Engineer: An aspartate sits among the nonpolar side chains of this helical site on the flagellar protein FliT from [Clostridium] aminophilum, and our binder is a nanobody.

The target sequence: MAVVENDNLIEQVAILLQRRYNIFTEILNLTNDLLEAAGRRDDVSVSLLLDMRQESLEKCEENWQELRQLGENPSGEARYLKKLVFQDPDGIEPTNRMEHKILDLRVRLLDRIREVKEKDRMLSLNMAQEKSYYSGRNR

The starting nanobody: QVQLVETGGGLVQPGGSLRLSCTASGFTSSAQFATWYRQAPGKQRELVAVISIILGYTNYTDSVRGRFTISRDNTKNMVYLQMNSLKPEDTAVYYCNVDFTSSWGQGTQVTVSS

Structure prediction before any mutation:
Amino acid sequence: MAVVENDNLIEQVAILLQRRYNIFTEILNLTNDLLEAAGRRDDVSVSLLLDMRQESLEKCEENWQELRQLGENPSGEARYLKKLVFQDPDGIEPTNRMEHKILDLRVRLLDRIREVKEKDRMLSLNMAQEKSYYSGRNR
Amino acid sequence: QVQLVETGGGLVQPGGSLRLSCTASGFTSSAQFATWYRQAPGKQRELVAVISIILGYTNYTDSVRGRFTISRDNTKNMVYLQMNSLKPEDTAVYYCNVDFTSSWGQGTQVTVSS
């Protein structure tokens, strides 16, 4: 049986997933700001925004460690919730309201992560191509 | 104070493989992007591959897609380019870059010849 210690374990998972979604939204906004700053060749803003994005990536890692720690609890419920968080959501049939909430959060999170990756791809290509042209005499 | 050192180049027959390494020093935090470029004699430097280190996204110029793989060792300041199925047109000096810095290493020569 799952352990309830002030907070329901499944409720703790939901909180951490929502927080993860918010962190990736922050990363998305910073990545869009980077694309704009790079487009106007504002090197000072690009440097600052990269630093800010690094801070958000560190938050993302901390959040990931918290999620992993919940899955390391020695219980059957922790093993089950680990499946809800880490297994392919298409293979999971929710049986109650909290499972529905968690899977909905996971779908929204996966979609936000895809958005971040697409924008990051655009950023990396734009900056890499510009460096080819602006690297000076070493071209 | 970023310093870049490329190694792993050499002479190889067509169809062969090489693995290039890039050591980057002078960072105070983790890099977010790494790139490989190449420059053949008389030509402009061109992008070969890019990786978003944290997100794991990679992209390649069309002529190397499926043959080359960019990667990074997260526990070290090391970036790699695995080059398979090498062709004579891959002959060039190869350069790495991190976070699009204006600093460049000396590069490493790759020569693909019979």

How do they meet?

Analyst: That aspartate, the target's D120, hydrogen-bonds to the binder's S52 and lies against its F33 and L55. The binder's F100 and framework residues cover the target's helix around A128. Numbering runs sequentially along each chain, without an antibody scheme. Every structure and outcome here is computed rather than measured.

Engineer: What happens with S to R at position 30, Q to Y at 32 and V to L at 50?

Analyst: This candidate is predicted to be deleterious. In CDR1, R30 gains a salt bridge to the target's E61, but Y32 loses glutamine's hydrogen bonds to the target's R53 and L50 backbone. The new CDR2 leucine rests on the target's S124, while S52 loses its bond to D120. The lost bonds may outweigh the gains, though no mutation is isolated.

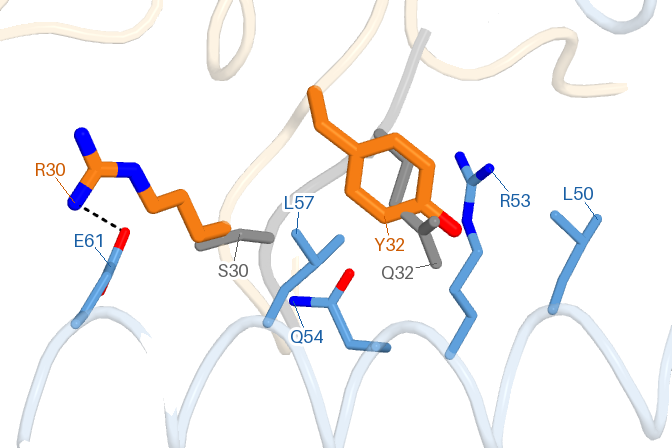
Q to Y at 32 and S to R at 30, with old side chains gray, new ones orange, and target residues including R53, Q54 and E61 blue. These views use one predicted model apiece and draw its polar contacts as dashes; the text counts only contacts that most of the models share.

Engineer: And T to Y at position 101?

Analyst: It is predicted to be neutral, so the parent sequence stays. This CDR3 residue goes from grazing the target's K131 to making a backbone hydrogen bond with it, which needs no tyrosine ring.

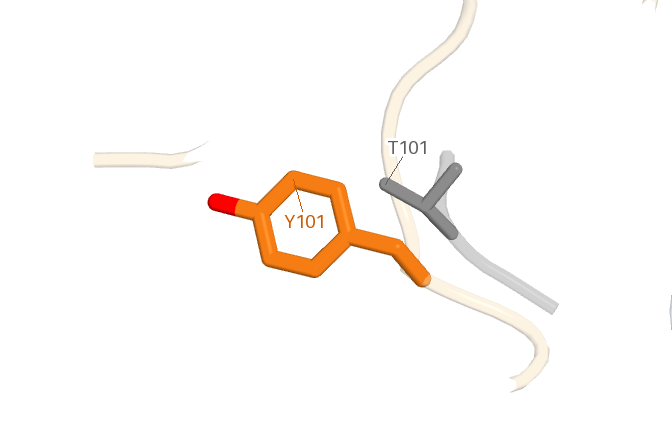
T to Y at 101, with no target residue near enough to draw.

Engineer: What about S to L at position 30, S to R at 52, L to M at 55 and F to L at 100?

Analyst: Together they are predicted to be strongly deleterious. No reliable binding arrangement emerges, so the new contacts are unknown. In the parent sequence, the small S52 bonds to the target's D120. Arginine might not fit there despite its complementary charge, but the other mutations could also be responsible.

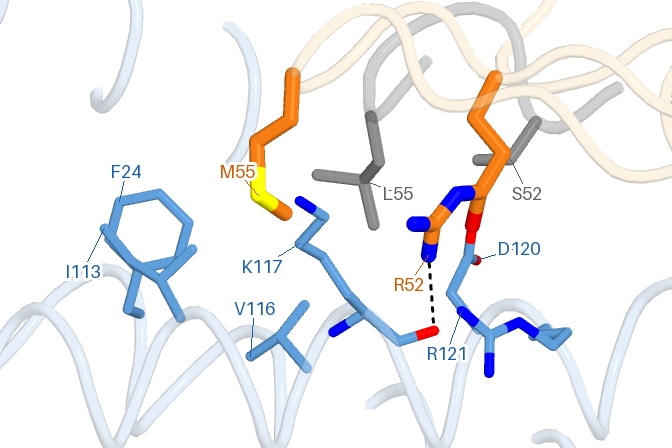
L to M at 55 and S to R at 52, near the target's F24, V116 and D120.

Engineer: Suppose we take S to T at position 30, F to Y at 33 and T to G at 101.

Analyst: The prediction is neutral, and none is kept. Y33 keeps a ring against the target's D120 and S124, adding hydrogen bonds to R53 and D120 but losing L123. T30, like serine, only brushes the target's Q54, and G101 makes a backbone bond to its K131.

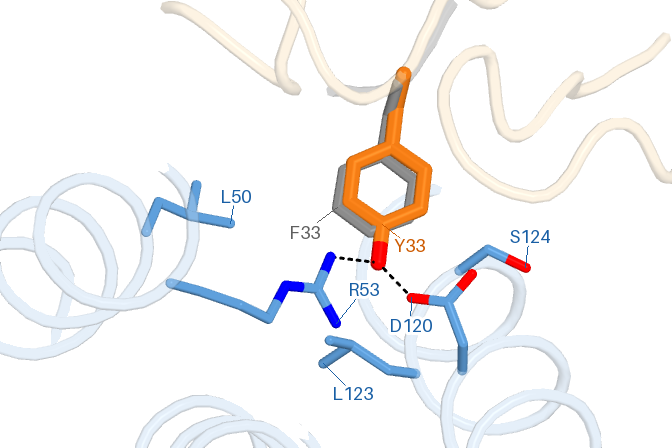
F to Y at 33, beside the target's R53, D120 and S124.

Engineer: How does Y to D at position 57 fare?

Analyst: It is predicted to be beneficial and enters the parent sequence. The CDR2 tyrosine leans on the target's R121, whereas aspartate has no lasting contact, and the binder's V50 now meets the target's A128. Removing the bulky ring may let the neighbouring surface settle closer.

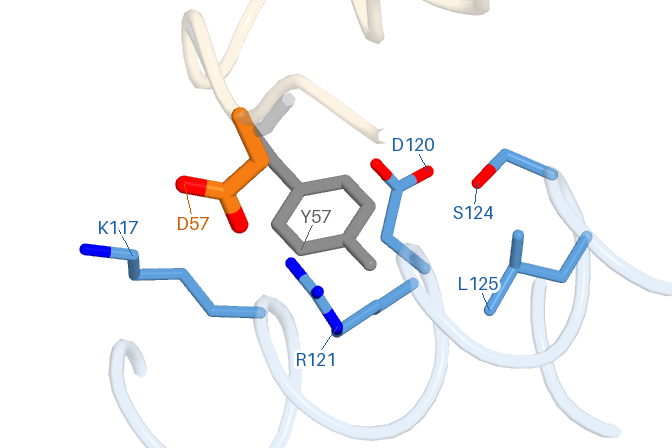
Y to D at 57, with the target's R121, S124 and L125.

Engineer: And S to T at position 30 alone?

Analyst: This is predicted to be neutral and is not carried forward. Threonine sits more firmly on the target's Q54, and the binder's F33 and D99 reach the target's L50, without evident benefit.

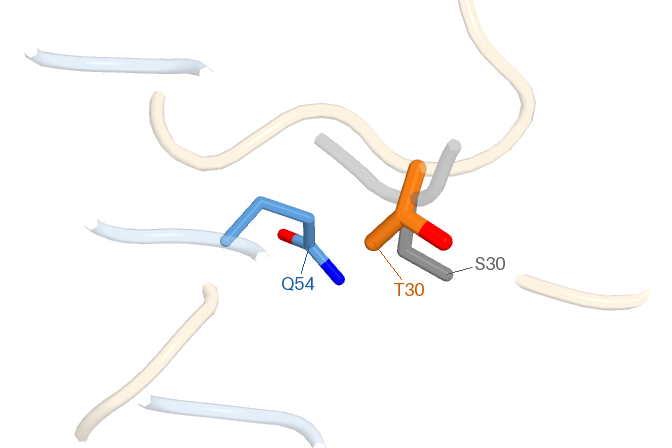
S to T at 30, next to the target's Q54.

Engineer: What of S to I at position 29, T to V at 35, S to Y at 52 and I to R at 54?

Analyst: That candidate is predicted to be strongly deleterious, and it cannot be placed on the target with confidence. It replaces the serine bonded to the target's D120 with a large ring, and puts a charge where isoleucine meets the target's nonpolar L57. Either could hurt, but their effects cannot be separated from those of the CDR1 mutations.

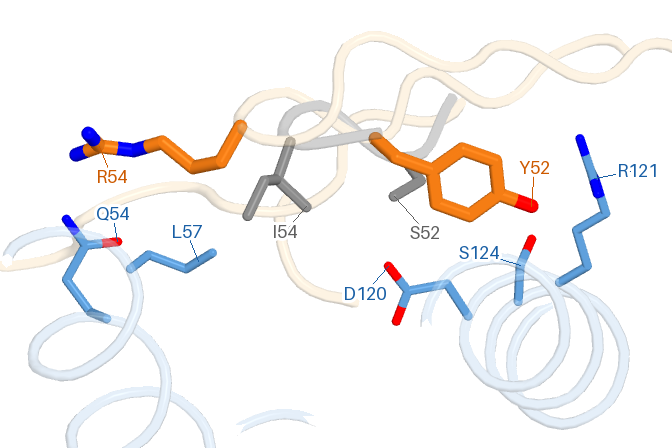
S to Y at 52 and I to R at 54, near the target's L57 and D120.

Engineer: What does F to L at position 33 do?

Analyst: By itself, it is predicted to be strongly deleterious. F33 lies against the target's R53, D120, L123 and S124, while leucine yields no dependable model of the complex. A broad, flat ring seems necessary to span that patch.

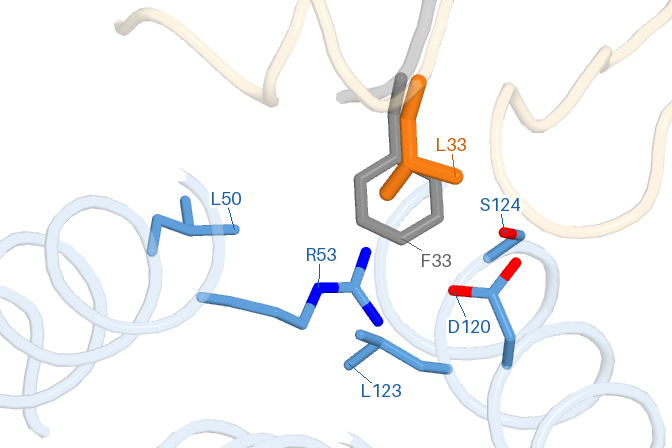
F to L at 33, among the target's R53, D120, L123 and S124.

Engineer: How about S to Y at position 30, D to W at 57 and F to W at 100?

Analyst: The predicted effect is strongly deleterious. Y30 meets the target's Q54, W57 covers its R121, S124 and L125, and W100 keeps its M127 but trades A128 for L123. Meanwhile the binder's V50 and N59 lose the target's A128 and L125, respectively. The larger rings may prop the surfaces apart.

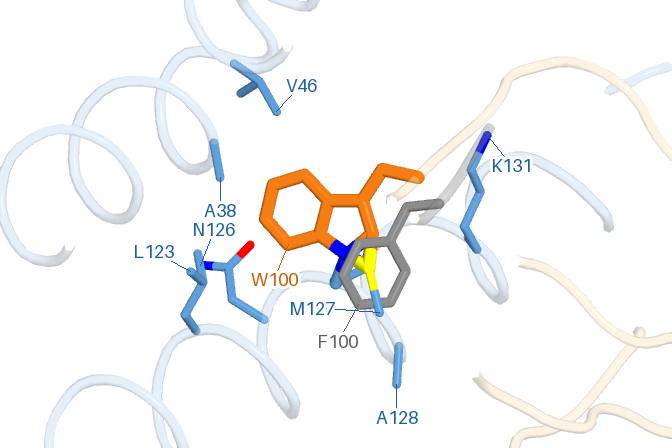
F to W at 100, with the target's L123, M127, A128 and K131.

Engineer: And F to Y at position 33, I to F at 54, D to G at 57 and T to N at 58?

Analyst: The set is predicted to be beneficial, and this candidate becomes the parent sequence. Y33 hydrogen-bonds to the target's R53 and D120, F54 takes over isoleucine's contact with the target's L57, and G57, like aspartate, has no steady partner. The target's R121 gains a backbone hydrogen bond from the binder's N58 and another bond from N59. No single mutation can be credited.

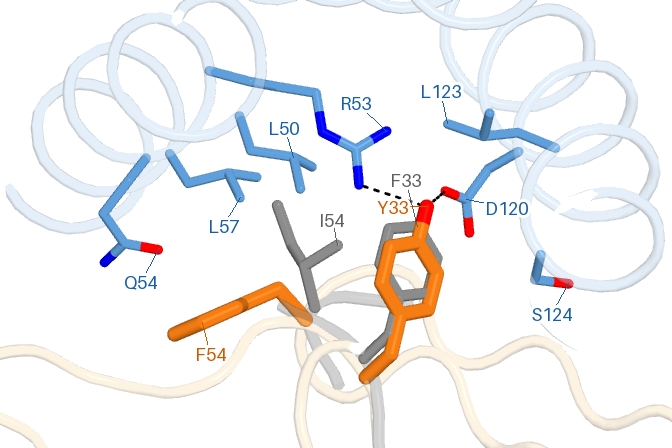
F to Y at 33 and I to F at 54, beside the target's R53, L57 and D120.

Engineer: What follows from L to P at position 55?

Analyst: It is predicted to be neutral, so leucine stays. Proline gives up leucine's contacts with the target's L57, V116 and D120, and only skims K117. The binder's F54 picks up the target's R53 and V116, which may compensate.

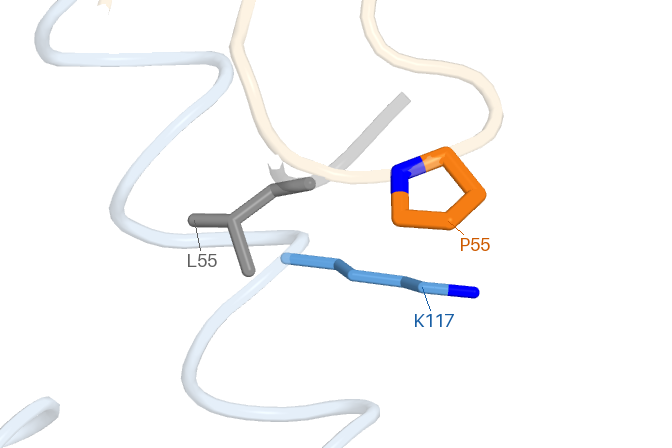
L to P at 55 near the target's K117, with the old binder laid onto the new pose.

Engineer: And returning N to T at position 58?

Analyst: The reversal is predicted to be neutral. Threonine makes the same backbone bond to the target's R121, so that bond does not require asparagine.

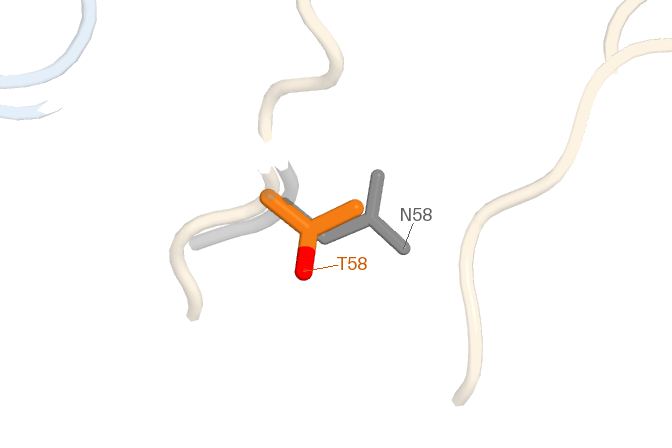
N to T at 58, with no target residue close enough to show.

Engineer: What about N to S at position 58?

Analyst: Again the prediction is neutral, and N58 remains. Serine loses the bond and hardly reaches the target's R121, suggesting that the bond itself contributes little.

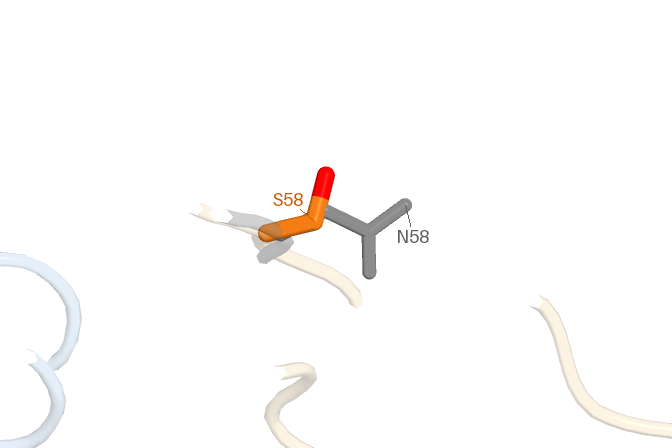
N to S at 58, with no target residue within drawing range.

Engineer: Suppose we take Y to F at position 33, L to F at 55 and T to I at 101.

Analyst: These are predicted to be beneficial together, and all join the parent sequence. F55 keeps leucine's contacts and extends to the target's F24 and K117, while the neighbouring F54 reaches the target's C60. F33 exchanges tyrosine's hydrogen bonds for contact with the target's L50 and L123, and I101 keeps the backbone bond to its K131. Fuller nonpolar packing is a plausible cause, though the mutations are not separated.

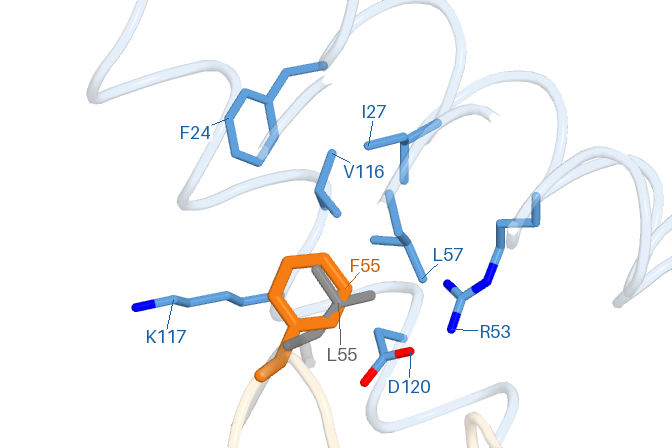
L to F at 55, among the target's F24, L57, V116, K117 and D120.

Engineer: How does V to P at position 50 fare?

Analyst: It is predicted to be deleterious. Valine rests against the target's S124 and A128, which proline scarcely touches. Proline also lacks a backbone amide hydrogen and may disturb the strand leading into CDR2.

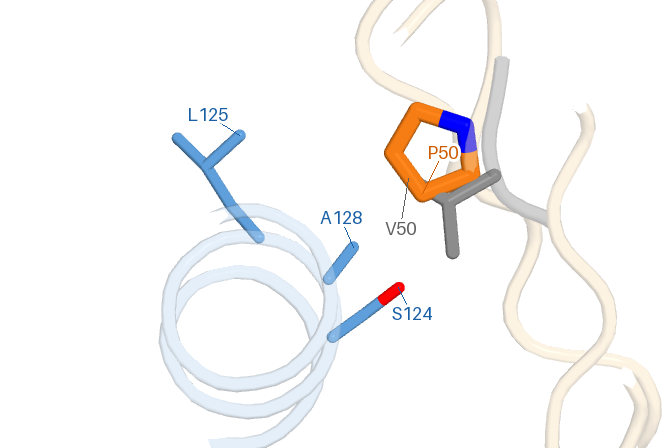
V to P at 50, facing the target's S124, L125 and A128.

Engineer: And S to G at position 29, F to V at 55 and F to L at 100?

Analyst: This candidate is predicted to be strongly deleterious. V55 falls short of the target's F24 and L57, L100 keeps its M127 but loses A128, and G29 gives up a faint touch on its Q54. The smaller side chains probably leave nonpolar surface uncovered, though each one's share is unknown.

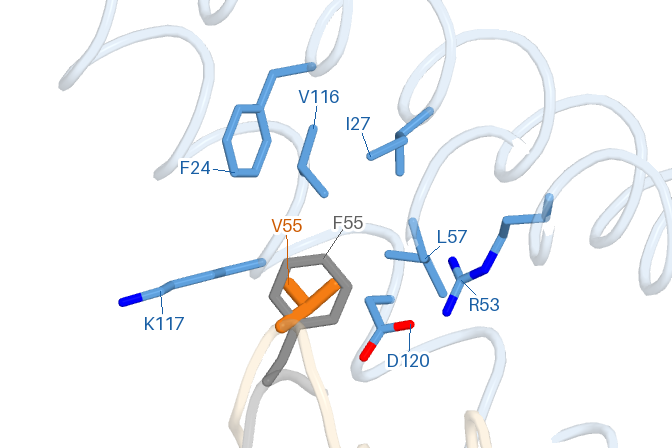
F to V at 55, with the target's F24, L57 and V116.

Engineer: Which design comes out best overall?

Analyst: The current parent sequence, which is predicted to be far better than the start. It carries I to F at position 54, L to F at 55, Y to G at 57, T to N at 58 and T to I at 101.

Its sequence: QVQLVETGGGLVQPGGSLRLSCTASGFTSSAQFATWYRQAPGKQRELVAVISIFFGGNNYTDSVRGRFTISRDNTKNMVYLQMNSLKPEDTAVYYCNVDFISSWGQGTQVTVSS

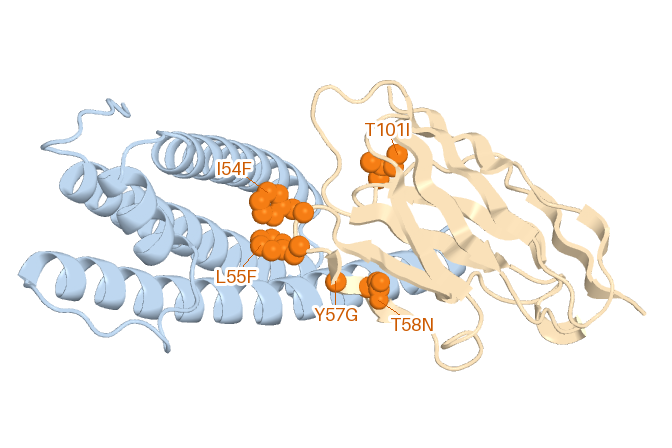
The final complex, with the target pale blue, the binder pale orange and side chains that differ from the start as orange spheres.

Engineer: So what does this target want from a binder?

Analyst: The predictions favor aromatic rings around the target's D120: phenylalanine or tyrosine at binder position 33, and phenylalanines at 54 and 55 toward the target's L57 and F24, though that pair is supported only in combinations. The best design retains Q32 and S52 for hydrogen bonds, and V50 and F100 against the target's A128. Binder position 57 does better small, while 58 and 101 tolerate several side chains. The predictions disfavor leucine at 33 and proline at 50, and, less certainly, bulky residues at 52 or replacing F100.